Side-chain changes in a nanobody against bacterial D-aminoacyl-tRNA deacylase

Target sequence: MKVVIQRVSEASVTVNQEEISRISSGFLLLIGVSEEDTQEDADWLVKKVVQLRVFSDDSGKMNRSIQDIQGEILCVSQFTLFADYKKGNRPSFIKAAKPDIAIPLFEYFKAQISKYQIPVKSGVFGADMKVSLLNDGPVTILMDSKTKE

Starting nanobody: QVQLQESGGGTVQPGGSLKLSCSAAPEITSSIDFMGWFRQAPGQEREFVAGISWKGGRTYYADSVKGRFTISRDNAMNAVYLQMNSVKAEDTAVYYCAAYVKNRRNPFGPYIGYWGQGTQVTVSS

Backbone model:
């Protein structure tokens, strides 16, 4: 399972010209589920995301977590994180999970974050989403549960 | 035109049972990968309840409903059912049917999500 983490001062999702979700300071998460992923992959990533210390303390050092700042999380399903681009210039996404694996794990991921008392918002799985964000930093981190490094 | 039609909502006493139905329009049924139920209580985010794979019939349940709710399908009627048993006050919500279909015009793009209008389930004494 792959997660792209962007530190934001604001983010939102619009579907059919209607804003369906919005956060202030926190994380935008782009979440990709593979065919081989399980709840264990989600649990590991959720713990890493919640404990990630990338918010400034009083001395300006990145020593605070999303909980320390009482931040919010916006979750967006992003199967394109599993792009295979080795052959030609048109990417393949064959390693990305189909809905029958991807949807339950995406929903499980959101439910596991909520257990940390963090407000969780999301887009709509499979929708044509317009994602707006202000990357505050910038800070962008890729996590992959299969490599863990 | 309506692509998913829900029925079976209503009022039920705690510990009671209710059966929800969702039928899919014929134009989407050959491309369905996954169908399921989501619910939303006032002031809450929409949450997953149960789902079923179209191939192989594998079922999935949120922890909050596991052992109490059963999802099933009827291929002849292109329908899914949610049998709700041992209902609790926290099961009160609008229940939405969803179907995720392969996009034949863009097979490398996202699956297309269809949603029903929602059906109210109220658990009260």
């Amino acid at each position: 399972m792959k997660v792209v983490i962007q530190r934001v001062s604001e983010a939102s999702v619009t579907v059919n010209q209607e804003e369906i979700s919005r956060i202030s300071s926190g994380f935008l998460l782009l979440i990709g589920v593979s065919e081989e992923d399980t709840q264990e992959d989600a649990d590991w990533l959720v713990k890493k995301v919640v404990q990630l210390r990338v918010f400034s303390d009083d001395s300006g050092k990145m020593n605070r977590s999303i909980q320390d700042i009482q931040g919010e999380i916006l979750c967006v399903s992003q199967f394109t994180l599993f792009a295979d681009y080795k052959k030609g210039n048109r990417p393949s996404f064959i390693k990305a999970a189909k809905p029958d694996i991807a949807i339950p794990l995406f929903e499980y991921f959101k439910a596991q974050i909520s257990k940390y008392q963090i407000p969780v918002k999301s887009g709509v799985f499979g929708a044509d989403m317009k994602v707006s964000l202000l990357n505050d930093g910038p800070v962008t981190i890729l996590m992959d549960s299969k490599t863990k490094e | 035109q309506v692509q998913l039609q829900e029925s079976g909502g209503g009022t039920v006493q705690p510990g009671g049972s209710l059966k929800l139905s969702c039928s899919a329009a014929p134009e989407i049924t050959s491309s369905i990968d996954f169908m399921g139920w989501f619910r939303q209580a006032p002031g809450q985010e929409r949450e997953f309840v149960a789902g079923i794979s179209w191939k192989g019939g594998r079922t999935y349940y949120a922890d909050s409903v596991k052992g109490r709710f059963t999802i099933s399908r009827d291929n002849a009627m292109n329908a899914v059912y949610l049998q709700m048993n041992s209902v609790k006050a926290e099961d009160t919500a609008v229940y939405y049917c969803a179907a995720y279909v392969k996009n034949r015009r863009n097979p490398f793009g996202p699956y297309i999500g269809y949603w029903g209008q929602g059906t109210q389930v109220t658990v009260s004494s």

The site centers on a target helix carrying P99, D100, I103, P104 and E107, flanked by loop residues K98, V124 and F125, with F79 nearby. All three CDRs and some framework residues touch the target. Numbering is sequential along each chain, with no antibody scheme. All structures and effects here come from computer prediction, and none is confirmed by experiment.

The first mutant changes F to A at position 108 in CDR3, where the phenylalanine only grazes target F79 and F93. Predicted affinity stands above that of the starting design, so A108 is carried into the current lead. Alanine grazes the same residues. The ring is apparently dispensable, though the contacts don't explain the gain.

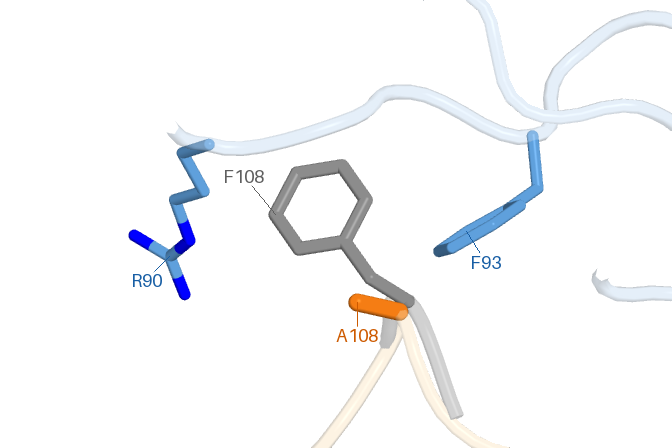
F to A at position 108 near target R90 and F93, with the old side chain gray, the new one orange and target residues blue. In every panel, a dashed line is a polar contact in that particular model; some don't hold up in repeat predictions, and the text doesn't count them.

Next is Y to W at position 111 in CDR3, where tyrosine rests against target K98 and P99. Predicted binding worsens. Tryptophan touches the same residues, so the larger ring finds no new partner, and the cause of the loss is unclear.

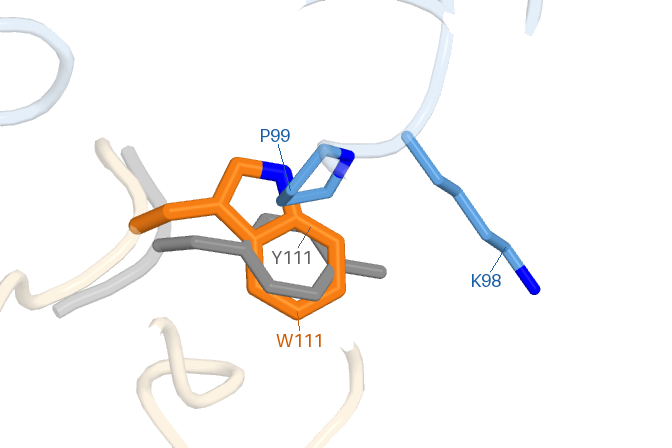
Y to W at position 111, with target K98 and P99.

In CDR2, S53 hydrogen bonds to target D100. Where S to D at position 53 is made, modelled affinity falls steeply. That bond disappears, and binder D33 loses its own bond to the D100 backbone, despite new contacts elsewhere. Placing one carboxylate against another probably causes repulsion.

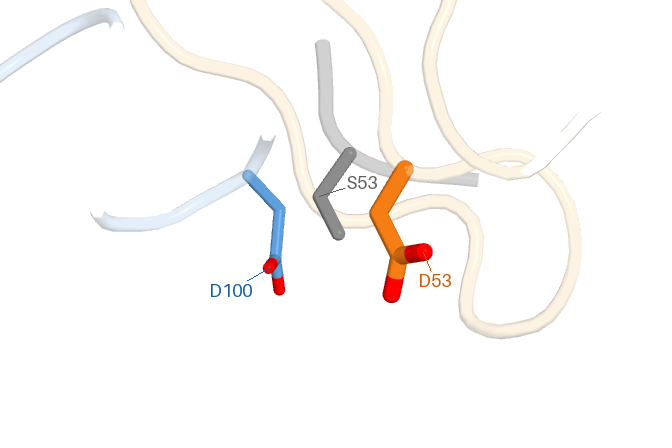
S to D at position 53, with target D100.

CDR3's Y100 packs against target P99, I103 and F125. With Y to R at position 100 in place, the binder is predicted to roughly match the current lead. However, it docks differently, with arginine bonding to the backbones of target Q67 and Q117. The tie says little about arginine at the original site, and the change is not kept.

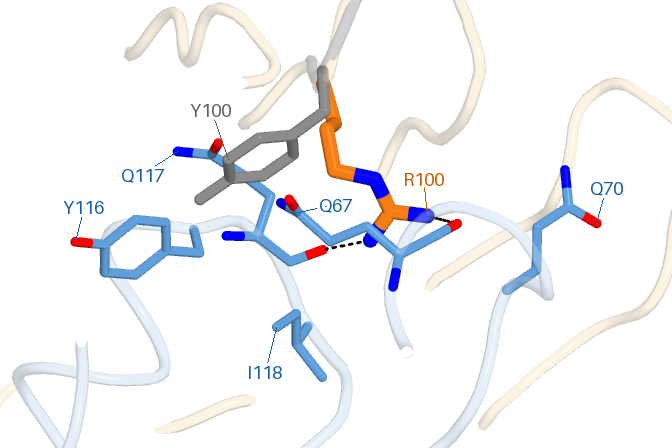
Y to R at position 100, with the old binder laid onto the new pose near target Q67, Y116 and Q117.

Y to W at position 100 replaces the same tyrosine on the same nonpolar patch. Computed affinity stands above that of the current lead, and W100 is carried forward. Tryptophan retains the packing and adds a hydrogen bond to the target F125 backbone. The indole likely suits this spot because it combines a broad hydrophobic face with an NH donor.

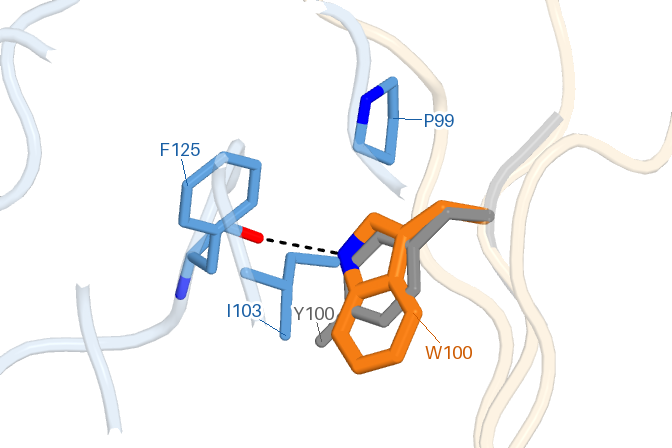
Y to W at position 100, with target P99, I103 and F125.

F to H at position 34 alters a CDR1 ring lying across target P99, D100, I103 and P104. Predicted binding worsens sharply. The pose shifts, histidine reaches only K98 and P99, and binder D33 loses its hold on the helix. A smaller, more polar ring seems a poor cover for this largely hydrophobic surface.

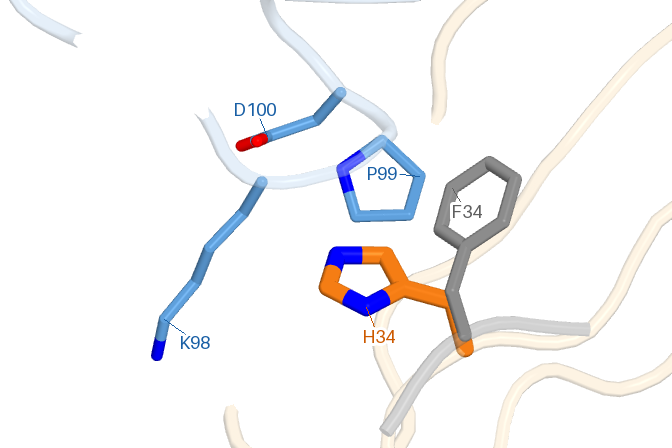
F to H at position 34, with the old binder laid onto the new pose near target K98, P99 and D100.

Y to S at position 111 removes the ring lying on target K98 and P99. With this change, expected affinity drops. Serine barely reaches P99 and G126, and binder D33 loses its contact with target D100, so the cost may extend beyond the local packing.

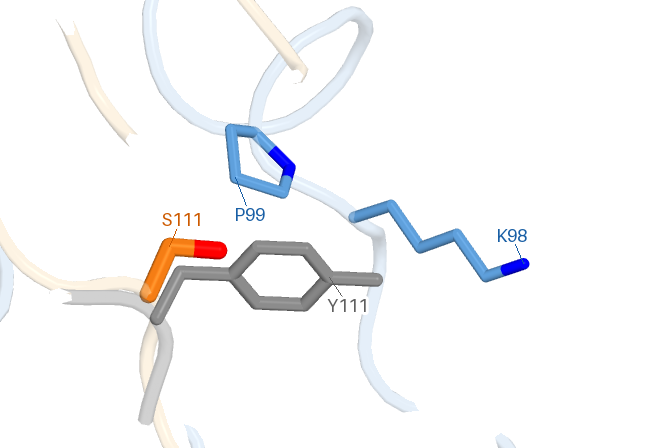
Y to S at position 111, with target K98 and P99.

CDR1's D33 touches target P99 and hydrogen bonds to the D100 backbone, while sitting near that residue's negative charge. With D to L at position 33, the binder is predicted to underperform the current lead. Leucine keeps only the P99 contact, and binder S53 also lets go of D100. Losing these hydrogen bonds probably outweighs any relief from removing the charge.

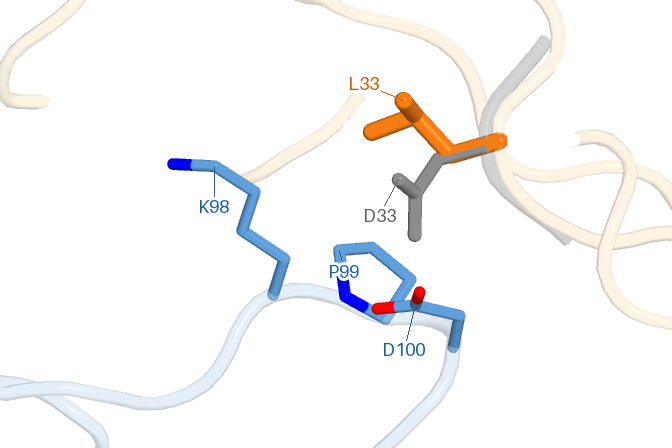
D to L at position 33, with target K98, P99 and D100.

Y to S at position 60 shortens a CDR2 residue that bonds to the target D100 backbone and packs against P104. Modelled affinity stands about level with that of the current lead, which keeps Y60. Serine retains the P104 contact but loses the bond, while binder R58 gains a salt bridge to D100 that may compensate.

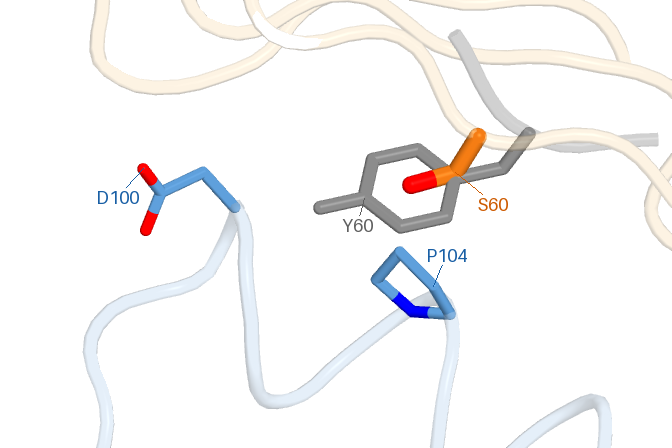
Y to S at position 60, with target D100 and P104.

D to N at position 33 revisits the aspartate that bonds to the target D100 backbone. Predicted binding improves, and N33 joins the current lead. Asparagine preserves that bond and the packing against P99 and D100 without the negative charge. Compared with leucine, this suggests that neutralizing the position pays when the hydrogen bond survives.

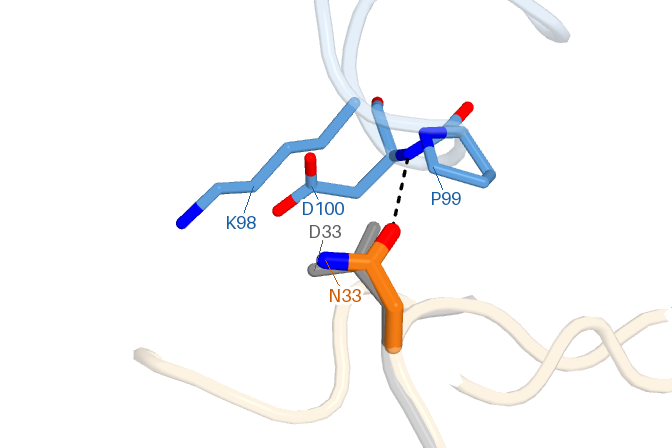
D to N at position 33, with target K98, P99 and D100.

F to Y at position 34 adds a hydroxyl to the ring covering target P99, D100, I103 and P104. Here the binder's computed affinity declines. The packing remains, but binder S53 no longer hydrogen bonds to D100. The hydroxyl may disturb the polar arrangement next door.

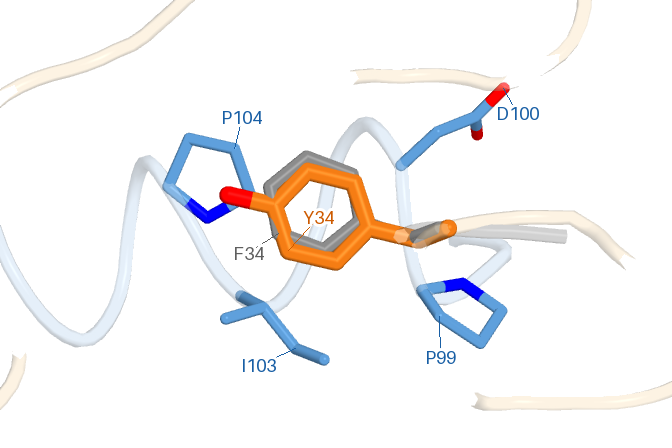
F to Y at position 34, with target P99, D100, I103 and P104.

Y to G at position 111 strips away the side chain touching target K98 and P99. This mutant is predicted to roughly match the current lead and is not adopted. Glycine hardly touches the target, but binder A108 now packs against target F93, and binder P110 against F125. A more flexible loop may recover what the ring provided.

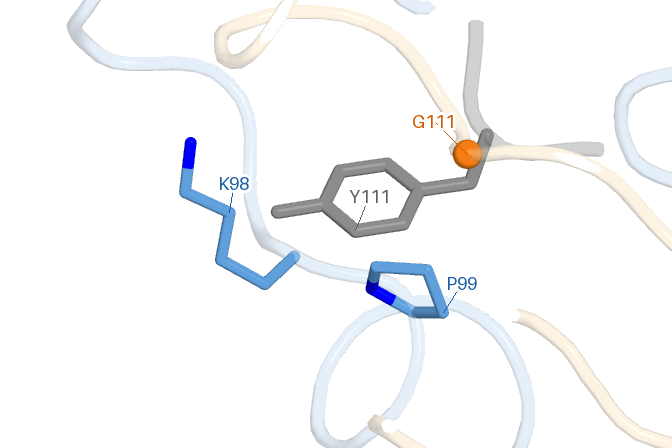
Y to G at position 111, with target K98 and P99.

Y to W at position 111 returns, again replacing the tyrosine on target K98 and P99, now with W100 and N33 present. Expected affinity stands about level with that of the current lead, so tyrosine stays. Tryptophan keeps those contacts, while binder W115 loses target V124. The earlier penalty may depend on the surrounding sequence, but neither background shows a benefit.

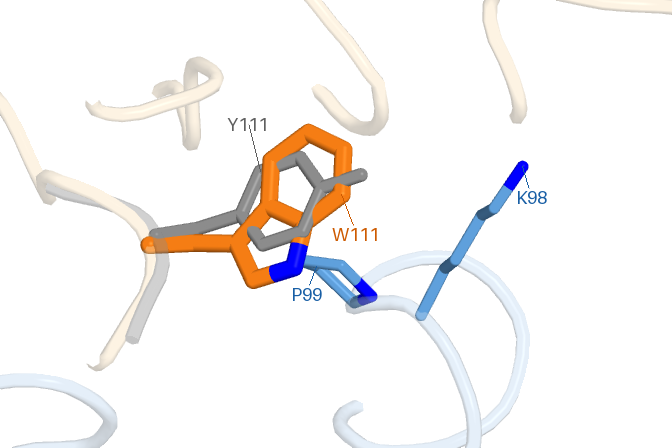
Y to W at position 111 in the updated binder, with target K98 and P99.

F to R at position 34 puts a charged chain in place of the ring spanning target P99, D100, I103 and P104. Predicted binding worsens greatly, and no reliable pose emerges. Although D100 offers an opposite charge, the histidine, tyrosine and arginine results together suggest this spot needs a nonpolar side chain.

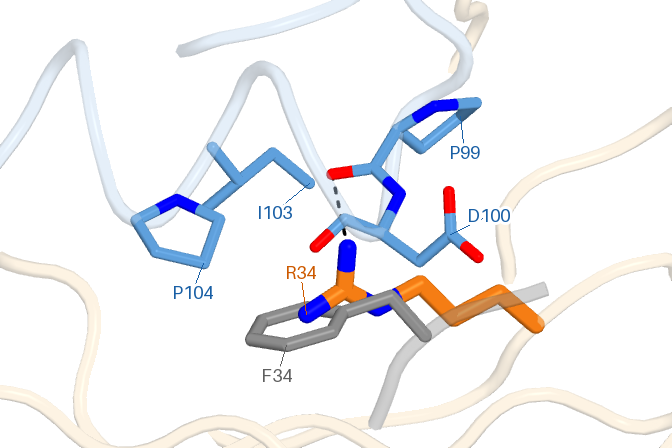
F to R at position 34, with target P99, D100, I103 and P104.

Y to I at position 111 swaps the ring on target K98 and P99 for a branched side chain. Modelled affinity slips. Isoleucine touches P99 and F125 but misses K98, and binder P110 loses target F79. Branching near the backbone may alter how the loop sits.

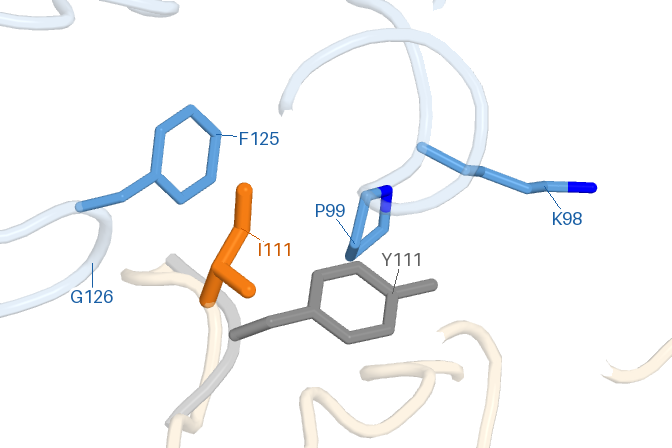
Y to I at position 111, with target K98, P99, F125 and G126.

CDR3's G109 only brushes target F79. With G to R at position 109, the binder is predicted to fall far short of the current lead. Its pose is too uncertain for contacts to be read. Arginine may not fit here, or the loop may need glycine's backbone freedom.

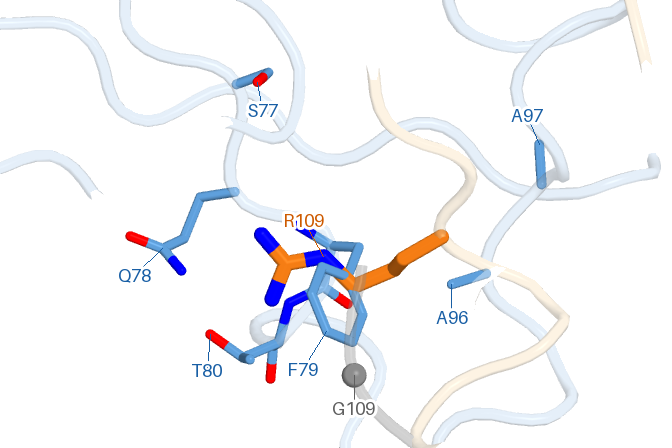
G to R at position 109, with the mutant laid onto the earlier pose near target Q78, F79 and T80.

Y to N at position 111 substitutes a small amide for the ring against target K98 and P99. Computed affinity stands below that of the current lead. Asparagine touches only P99, probably giving up packing without the loop adjustment seen with glycine.

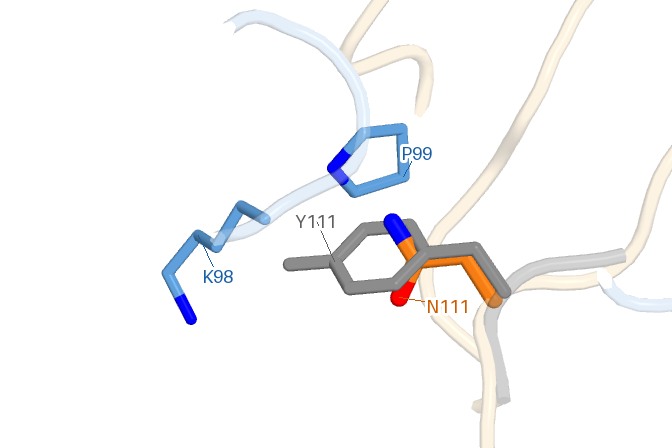
Y to N at position 111, with target K98 and P99.

N to R at position 33 replaces the amide that touches target P99 and bonds to the D100 backbone. Predicted binding worsens severely. Arginine makes no stable target contact, and binder S53 loses its bond to D100. A short hydrogen-bonding group seems to matter more here than an opposite charge.

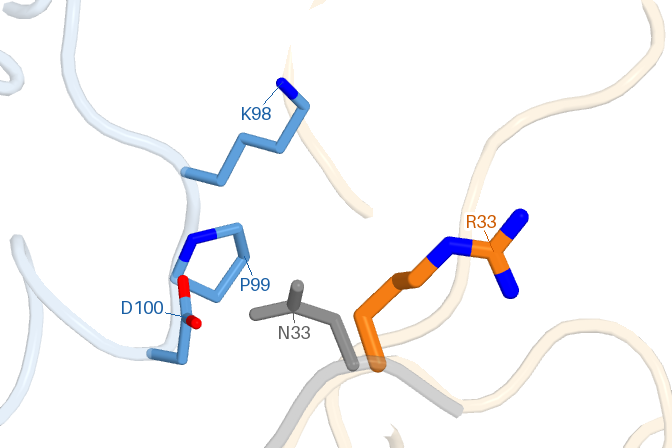
N to R at position 33, with target K98, P99 and D100.

The best design overall carries D to N at position 33, Y to W at position 100 and F to A at position 108. It is predicted to bind far better than the starting nanobody, with a confidently modelled interface.

Final sequence: QVQLQESGGGTVQPGGSLKLSCSAAPEITSSINFMGWFRQAPGQEREFVAGISWKGGRTYYADSVKGRFTISRDNAMNAVYLQMNSVKAEDTAVYYCAAWVKNRRNPAGPYIGYWGQGTQVTVSS

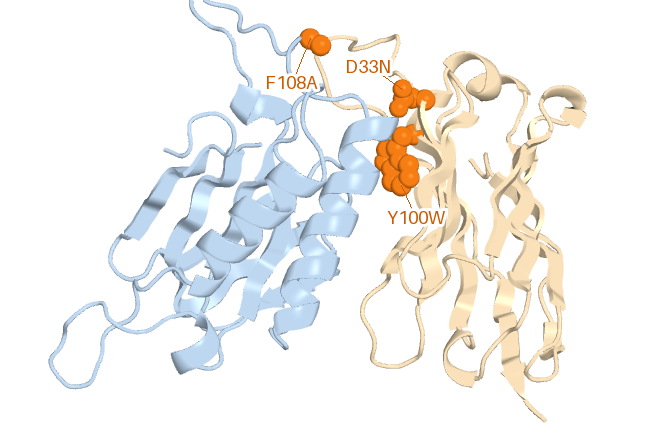
The final complex, with the target pale blue, the binder pale orange and the changed side chains as orange spheres.

The predictions favor a binder that covers the hydrophobic surface around target P99, I103, P104 and F125 while hydrogen bonding to D100. That means a nonpolar ring at binder position 34, tryptophan at 100 to reach the F125 backbone, and short, neutral polar residues such as N33 and S53 beside D100. In CDR3, they favor alanine over phenylalanine at 108 and keeping glycine at 109. Tyrosine at 111 is unbeaten though not indispensable, and Y60 can give way to serine.

The modelled framework contacts, untested by changes, include binder F38 and F48 on target E107, binder W115 on target V124, and a salt bridge from binder D63 to target K115. The predictions argue against acidic residues next to target D100, more polar replacements for binder F34, leucine at 33, and arginine at 33, 34 or 109.